The target is an ATP-binding region ATPase domain protein from Isoptericola, possibly a single domain of it: MTLLEAAPPAELTEVEAWTVCGVDDVAHVRARLEDALAAAPGGRVLDAKARDRIILVASELATNAVRHGSQPVTLRLLGHGSTFVVDVVDHRPDAPPVVGTAGAGTGGFGLILAARAAKGLGWFRAQGAKHVWAQFA

The starting binder is an antibody Fv: VH: QVQLQESGPGLVKPSETLSLTCAVSGYSISSDDSWGWIRQPPGKGLEWIGSIDDSGVTYYNPSLKSRVTISVDTSKNQFSLKLSSVTAADTAVYYCAGIDLDILEFLNWGQGTLVTVSS VL: QSVLTQPPSVSAAPGQKVTISCSGSSSNIRYGFVSWYQQLPGTAPKLLIYDDDERPSGIPDRFSGSKSGTSATLGITGLQTGDEADYYCGTSDGSANHVFGGGTKLEIK

Predicted complex (target, then binder):
Amino acid sequence: MTLLEAAPPAELTEVEAWTVCGVDDVAHVRARLEDALAAAPGGRVLDAKARDRIILVASELATNAVRHGSQPVTLRLLGHGSTFVVDVVDHRPDAPPVVGTAGAGTGGFGLILAARAAKGLGWFRAQGAKHVWAQFA
Amino acid sequence: QVQLQESGPGLVKPSETLSLTCAVSGYSISSDDSWGWIRQPPGKGLEWIGSIDDSGVTYYNPSLKSRVTISVDTSKNQFSLKLSSVTAADTAVYYCAGIDLDILEFLNWGQGTLVTVSS
Amino acid sequence: QSVLTQPPSVSAAPGQKVTISCSGSSSNIRYGFVSWYQQLPGTAPKLLIYDDDERPSGIPDRFSGSKSGTSATLGITGLQTGDEADYYCGTSDGSANHVFGGGTKLEIK
Repeated sequence: MTLLEAAPPAELTEVEAWTVCGVDDVAHVRARLEDALAAAPGGRVLDAKARDRIILVASELATNAVRHGSQPVTLRLLGHGSTFVVDVVDHRPDAPPVVGTAGAGTGGFGLILAARAAKGLGWFRAQGAKHVWAQFA
Repeated sequence: QVQLQESGPGLVKPSETLSLTCAVSGYSISSDDSWGWIRQPPGKGLEWIGSIDDSGVTYYNPSLKSRVTISVDTSKNQFSLKLSSVTAADTAVYYCAGIDLDILEFLNWGQGTLVTVSS
Repeated sequence: QSVLTQPPSVSAAPGQKVTISCSGSSSNIRYGFVSWYQQLPGTAPKLLIYDDDERPSGIPDRFSGSKSGTSATLGITGLQTGDEADYYCGTSDGSANHVFGGGTKLEIK
């Protein structure tokens, strides 16, 4: 499956960003993302299902970047109003996002689930980095 | 219309390998399709055995661990299950199923086949 | 000892409504995808609900799903005698892994 090569919607502000050092770090970043969504403007209008889907998709994209991209890997939460984007940045811009994953930890339907759970899903290259992003609301 | 049908021996001796195939009709399978196996001991609930995703990666129930192998043979339009070192606890109705990639759940099921493990 | 806990049985009269609960954890229900399957006597299971609350084509809207925290619920309204079956909740975690609950027998009396 091939993701749309496009930038996310404009006019979003970075709420918070975290470095993801390895697959073991994804659980810690998930907890911080949950806190950031609870504190963010517009985050309190998301119902619990919507917040949990953002966290799930962010985990899958971060895991994919750690397995198939290059460090440093950064998970960014972007927001404006009730719209959120999860943007995962790695440093392998010449390798398009990998569909389906093998190995330890999470794998399988990750990008399919992201495409189903998100309003938009895509990727782009900028400044020597690769961005894989998912938009919610 | 897609139909799935399990086949294989109905009786397997302890310590041997249970081997089943699922024939798919009305649809030409490919390596991009996703499949699974589920079993149900008599009078008991459903137990997921394992699945293969749309990239060919296999996932197995940890309780069955290394005893399970799932494979796909597109030239025969079939996929299969092998369960090694069986005991009486492996006596069950075995179902094959297709995972719908828009739903990501078991949508198309075979009718099931009883496999008895007995001396 | 299923990681997803369902009551062994529930009962209700025709025309009434019933709920069937499925209790689990954050890793399987909260951060996963809940499904429900109906198994009529002597038949293969049939998908009723996926993605917590969605119905596949052909499933009437008197079947509904919901999720709150680590619990999920199947609702059935306008009960018919043909609804007498075993009902299983299931979860997936964003991979091809699956877990089923122990099942609930619905009796229509």

The target site is mostly helical. It presents basic residues (Lys49, Arg53, Arg116), acidic residues (Glu34, Asp52, Glu60) and hydrophobic residues (including Leu56, Phe109 and Leu113), along with a glycine- and alanine-rich loop from Gly100 to Gly105. Binder residues are marked VH or VL and numbered sequentially along each chain, not by an antibody numbering scheme. All structures and binding outcomes here are computed predictions, and none is an experimental measurement.

The starting design, which has no reliably modelled binding position, is the initial running best. Each variant is made from the running best and compared with it.

Substituting VL Gly94 to Asn in CDR-L3 leaves predicted affinity essentially unchanged. The variant is modelled with a backbone hydrogen bond between this residue and target Thr63, but that contact brings no overall gain, and the starting design is kept.

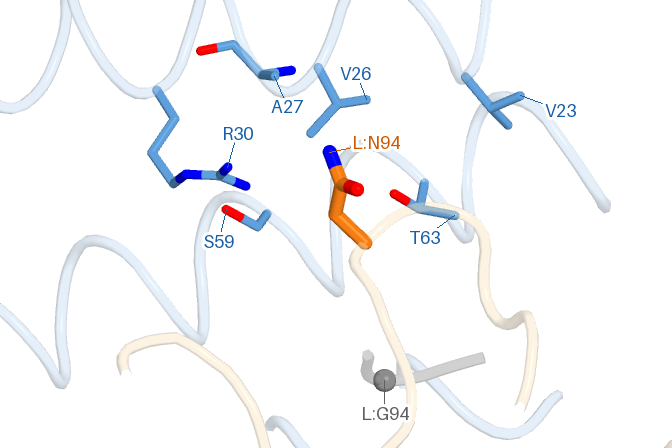
VL Gly94 to Asn with target Ser59 and Thr63, showing the old side chain in gray, the new one in orange and target residues in blue. Here and below, any dashes link polar atoms that lie close in one sampled model; a bond that most other predictions lack is treated as absent in the text.

The combination of VH Asp53 to Asn in CDR-H2 and VH Leu104 to Phe in CDR-H3 is favored by the calculation and becomes the running best. VH Phe104 lies against target Arg116, whereas VH Asn53 makes no consistent contact. An aromatic ring suits the flat, charged end of an arginine, which offers a plausible explanation, although the removal of a negative charge at VH position 53 may also contribute.

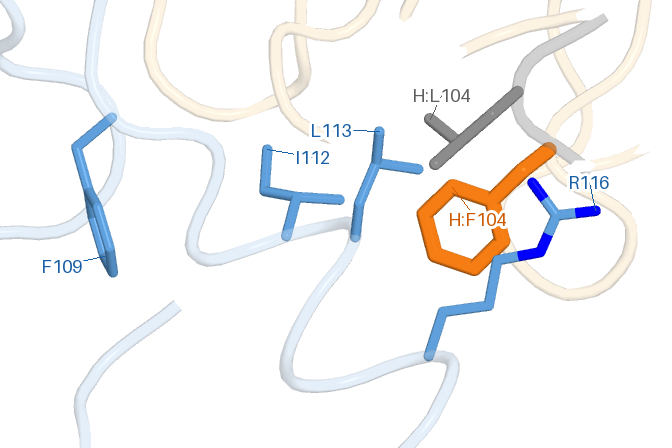
VH Leu104 to Phe with target Phe109, Ile112, Leu113 and Arg116.

With VL Tyr31 to Phe in CDR-L1 and VL Asp51 to Arg in CDR-L2, predicted affinity decreases sharply, and the binder can no longer be placed reliably. In the running best, VL Tyr31 rests against target Asp52, while VL Asp51 forms salt bridges with target Lys49 and Arg53 and a backbone hydrogen bond with Lys49. Putting arginine beside these positive residues is the likelier cause, but the lost tyrosine hydroxyl cannot be excluded.

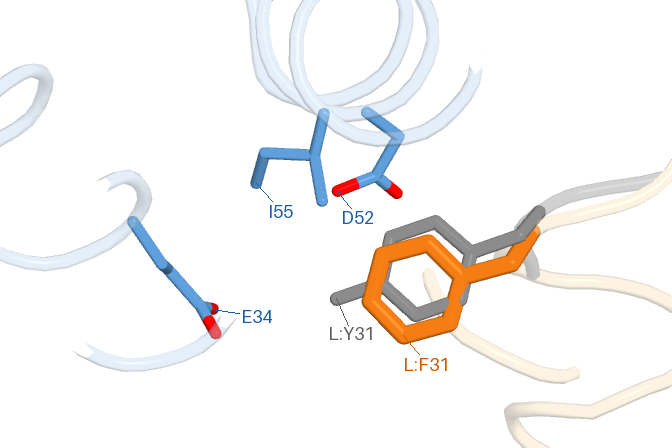
VL Tyr31 to Phe with target Glu34, Asp52 and Ile55.

Pairing VL Asp93 to Leu with VL His98 to Lys, both in CDR-L3, is predicted to be severely damaging. No dependable binding position remains. Neither original residue contacts the target consistently, so the contacts do not explain the loss. An effect on the loop's shape or charge is possible.

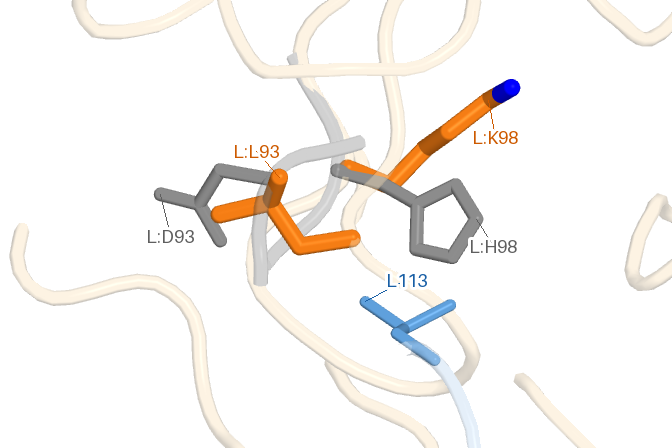
VL Asp93 to Leu and VL His98 to Lys with target Leu113.

When VL Gly94 to Asn is applied to the current running best, predicted affinity increases, and the substitution is carried forward. The glycine only grazes target Leu113, while the asparagine also reaches lightly to Glu60 and Phe109. In addition, VH Tyr59 and VL Ala96 now settle against target Phe109, suggesting that the benefit comes partly from better seating of the surrounding loops. The same substitution is neutral in the starting design, so its value appears to depend on the rest of the binder.

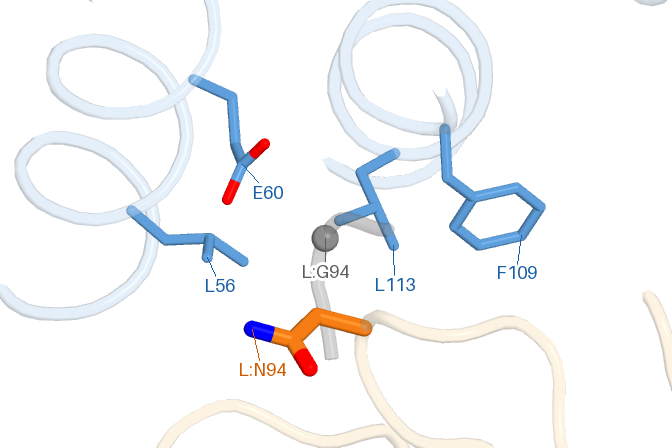
VL Gly94 to Asn with target Leu56, Glu60, Phe109 and Leu113.

VL Asn94 to Leu is disfavored by the calculation. Leucine presses against target Leu56, Glu60 and Leu113, replacing the light contacts of asparagine with firmer ones. Closer packing is therefore not sufficient here, perhaps because a nonpolar side chain covers the Glu60 carboxylate without offering it a hydrogen bond.

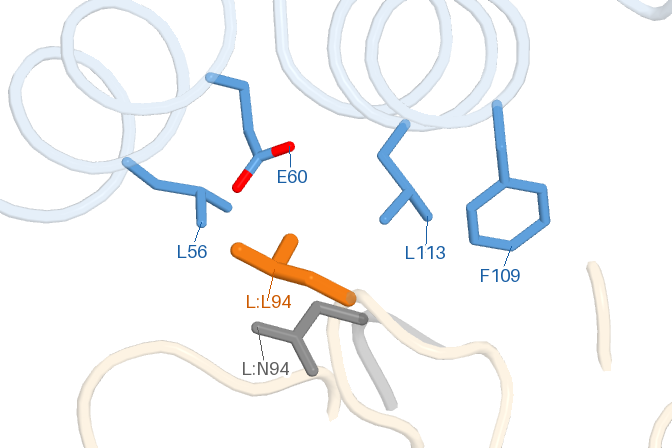
VL Asn94 to Leu with target Leu56, Glu60, Phe109 and Leu113.

Introducing VH Val57 to Phe in CDR-H2 together with VL Asp93 to Phe causes a large decrease in predicted affinity. The binding position again becomes uncertain. Beforehand, VH Val57 just brushes target Gly100 and Thr101, and VL Asp93 brushes target Phe109. Either ring may be too large for its position, or the loss of the aspartate may disturb CDR-L3.

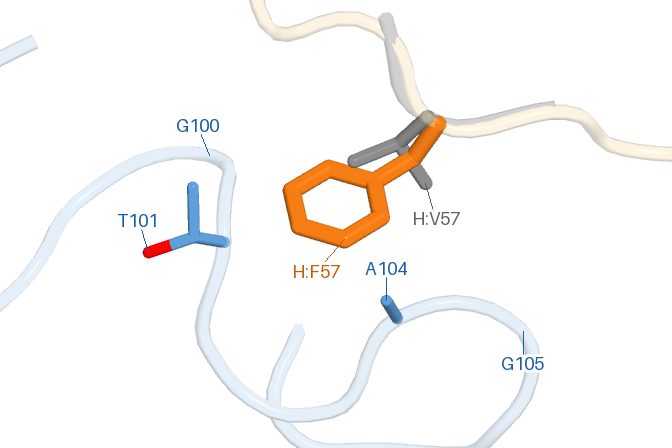
VH Val57 to Phe with target Gly100, Thr101, Ala104 and Gly105.

VL Asn28 to Leu in CDR-L1, combined with VL Ala96 to Gly in CDR-L3, is predicted to be advantageous, and both substitutions enter the running best. VL position 28 has no consistent target contact as either residue. At VL position 96, removing the methyl group reduces packing against target Phe109 to a light touch. These contacts give no clear reason for the gain, which might reflect greater backbone freedom in CDR-L3 or an indirect effect in CDR-L1.

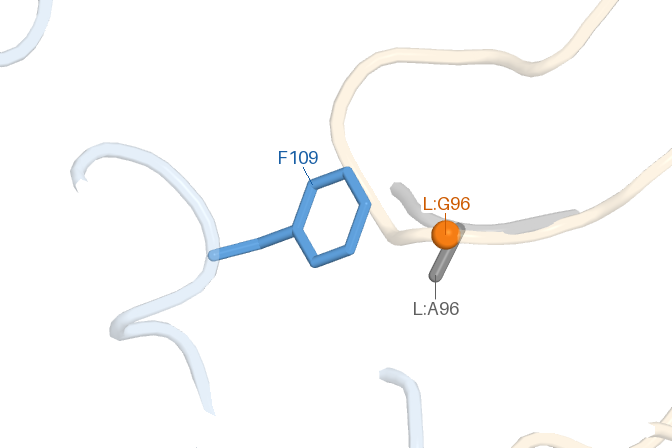
VL Ala96 to Gly with target Phe109.

The variant carrying VL Asp93 to Leu and VL Asn94 to Gly is strongly disfavored. VL Leu93 makes firmer contact with target Phe109 than the aspartate does. VL Gly94 gives up the light contacts with target Leu56, Glu60, Phe109 and Leu113 for a backbone hydrogen bond to Arg116, which suggests a shifted binding position. Reversing a favored substitution probably accounts for some of the loss, and removing the aspartate may add to it.

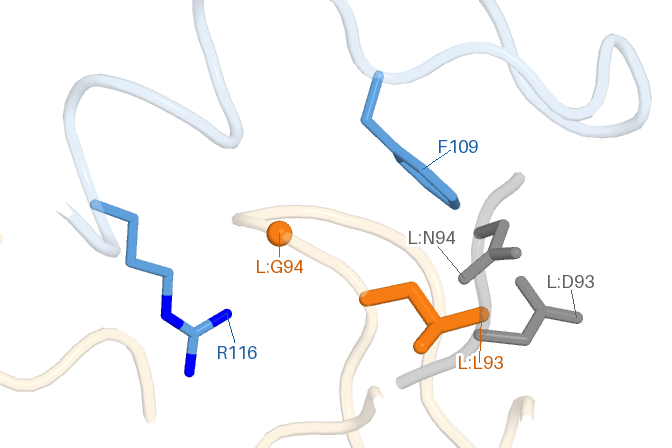
VL Asn94 to Gly and VL Asp93 to Leu with target Phe109 and Arg116.

For VH Val57 to Ala with VL Asp52 to Gly in CDR-L2, predicted affinity decreases. The alanine sits against target Ala102, where valine skims Gly100, Ala102 and Gly103. The glycine loses both the aspartate's salt bridge with target Arg53 and its packing against Lys49. Target Lys49 gains packing from VL Asp51 and a salt bridge from VL Glu54, but these do not offset the changes. The missing Arg53 bridge is a plausible cause, though it is not tested alone.

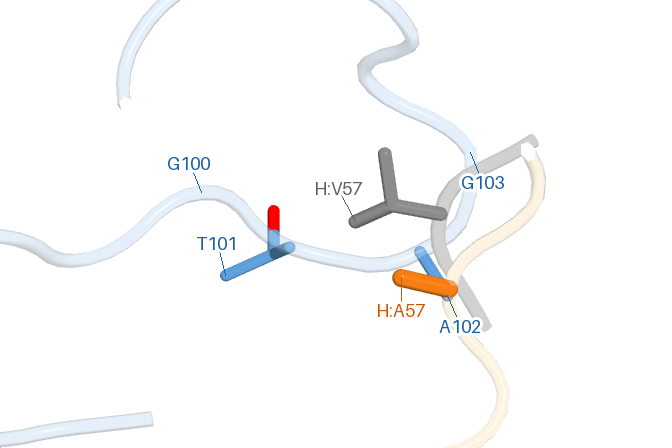
VH Val57 to Ala with target Gly100, Thr101, Ala102 and Gly103.

VH Gly56 to Glu in CDR-H2 and VL Pro56 to Leu in CDR-L2 are together predicted to be tolerated, with no clear gain. Neither position engages the target consistently before or after. VH Tyr59 loses its packing against target Ala104 at no evident cost, and the running best is retained.

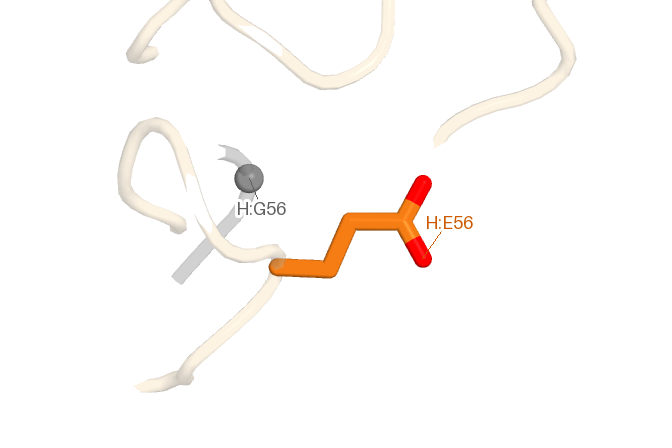
VH Gly56 to Glu, with no target residue near enough to be shown.

VL His98 to Val makes no appreciable difference to predicted affinity and is not adopted. Neither side chain has a consistent target contact. The histidine thus appears dispensable, which directs suspicion for the earlier loss toward the removal of VL Asp93 or the introduction of lysine at VL position 98.

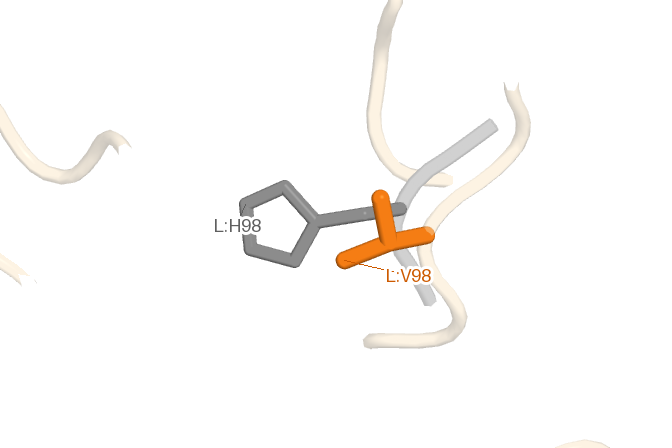
VL His98 to Val, with no target residue near enough to be shown.

Making VH Phe104 to Leu and VL Gly96 to Ala together is predicted to be highly damaging. Both restore starting residues. The leucine still lies against target Arg116, and the alanine regains its packing against target Phe109, so a simple loss of contact is not the explanation. The result is consistent with a preference for an aromatic ring beside Arg116, glycine in CDR-L3, or both.

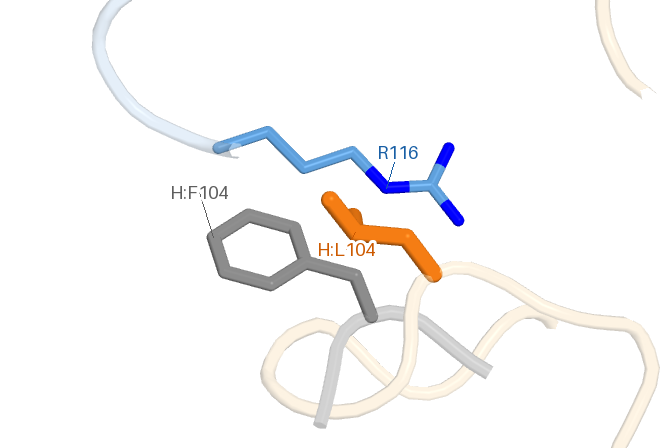
VH Phe104 to Leu with target Arg116.

With VL Asn94 to Ser, predicted affinity holds about level, and asparagine is kept. Serine preserves the light contacts with target Glu60 and Phe109 but not those with Leu56 and Leu113, and VH Tyr59 again loses its packing against target Ala104. Since asparagine fares better than glycine or leucine and serine matches it, this position appears to suit a small polar side chain.

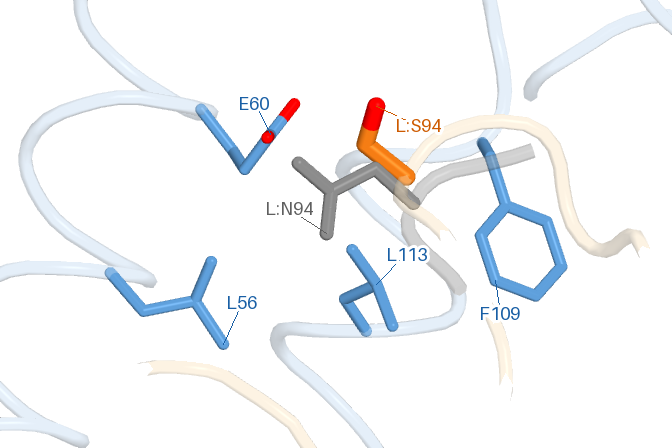
VL Asn94 to Ser with target Leu56, Glu60, Phe109 and Leu113.

The calculation is indifferent to VH Gly56 to Glu combined with VH Leu101 to Asp in CDR-H3. Neither position contacts the target consistently, so the added negative charges find no steady partner there. The packing of VH Tyr59 against target Ala104 is lost once more, and the running best stands.

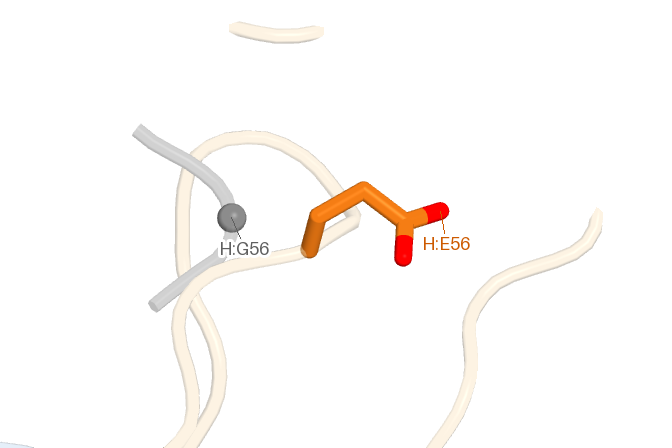
VH Gly56 to Glu, with no target residue near enough to be shown.

VH Tyr60 to Phe in CDR-H2 is predicted to be tolerated, without an improvement that would carry it forward. The tyrosine's slight contact with target Ala104 disappears, suggesting that neither this contact nor the hydroxyl contributes much.

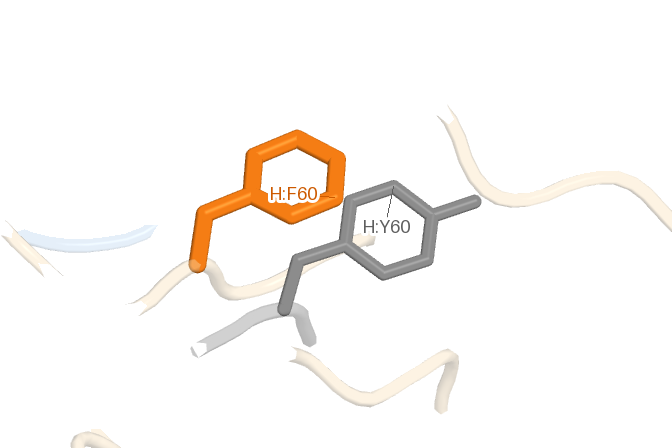
VH Tyr60 to Phe, with no target residue near enough to be shown.

The best design overall carries VH Asp53 to Asn, VH Leu104 to Phe, VL Asn28 to Leu, VL Gly94 to Asn and VL Ala96 to Gly. The calculation favors it over the starting design by a wide margin, although confidence in its modelled interface is only moderate.

Its sequence is: VH: QVQLQESGPGLVKPSETLSLTCAVSGYSISSDDSWGWIRQPPGKGLEWIGSINDSGVTYYNPSLKSRVTISVDTSKNQFSLKLSSVTAADTAVYYCAGIDLDIFEFLNWGQGTLVTVSS VL: QSVLTQPPSVSAAPGQKVTISCSGSSSLIRYGFVSWYQQLPGTAPKLLIYDDDERPSGIPDRFSGSKSGTSATLGITGLQTGDEADYYCGTSDNSGNHVFGGGTKLEIK

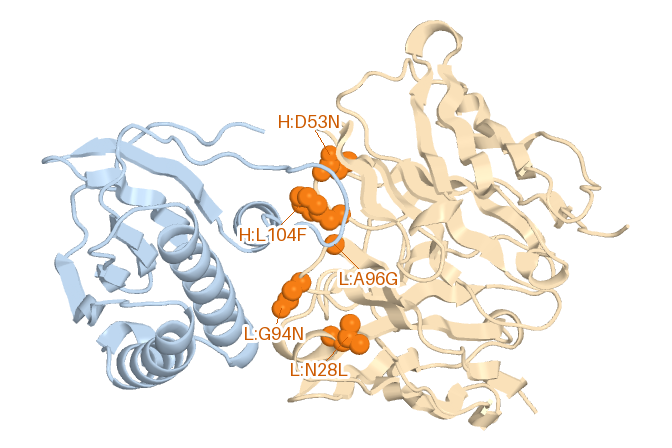
The final complex, with the target in pale blue, the binder in pale orange and the side chains that differ from the start as orange spheres.

The predictions favor a binder that complements the target's charges, chiefly through the light chain. Acidic residues in CDR-L2 face the basic patch: VL Asp51 bridges to target Lys49 and Arg53, VL Asp52 to Arg53, and VL Asp53 to Lys49. In CDR-L1, VL Arg30 pairs with target Glu34 and Asp52, and VL Gly32 makes a backbone hydrogen bond with target Arg53. VH Glu105 supplies a salt bridge to target Arg116. Framework VL Lys67 sits near the like-charged target Arg53, a possible liability that is untested.

Aromatic side chains provide much of the modelled packing. VH Phe104 lies against target Arg116, VL Phe33 against target Arg53, Arg116 and Ala117, and VL Tyr31 against target Asp52 and Leu56. VH Tyr59 meets target Phe109 and Ala104, though the latter contact appears expendable. Several of these charged and aromatic residues are never varied, so their roles rest on the modelled structure alone.

In CDR-L3, the predictions favor asparagine or serine over leucine or glycine at VL position 94, the preference most directly supported by single substitutions. On the weaker evidence of paired substitutions, they favor keeping VH Phe104, VL Gly96 and VL Asp93, and they argue against removing or reversing the negative charge at VL positions 51 and 52. They also argue against adding hydrophobic bulk to CDR-L3 merely to increase contact, since firmer packing there repeatedly accompanies lower predicted affinity.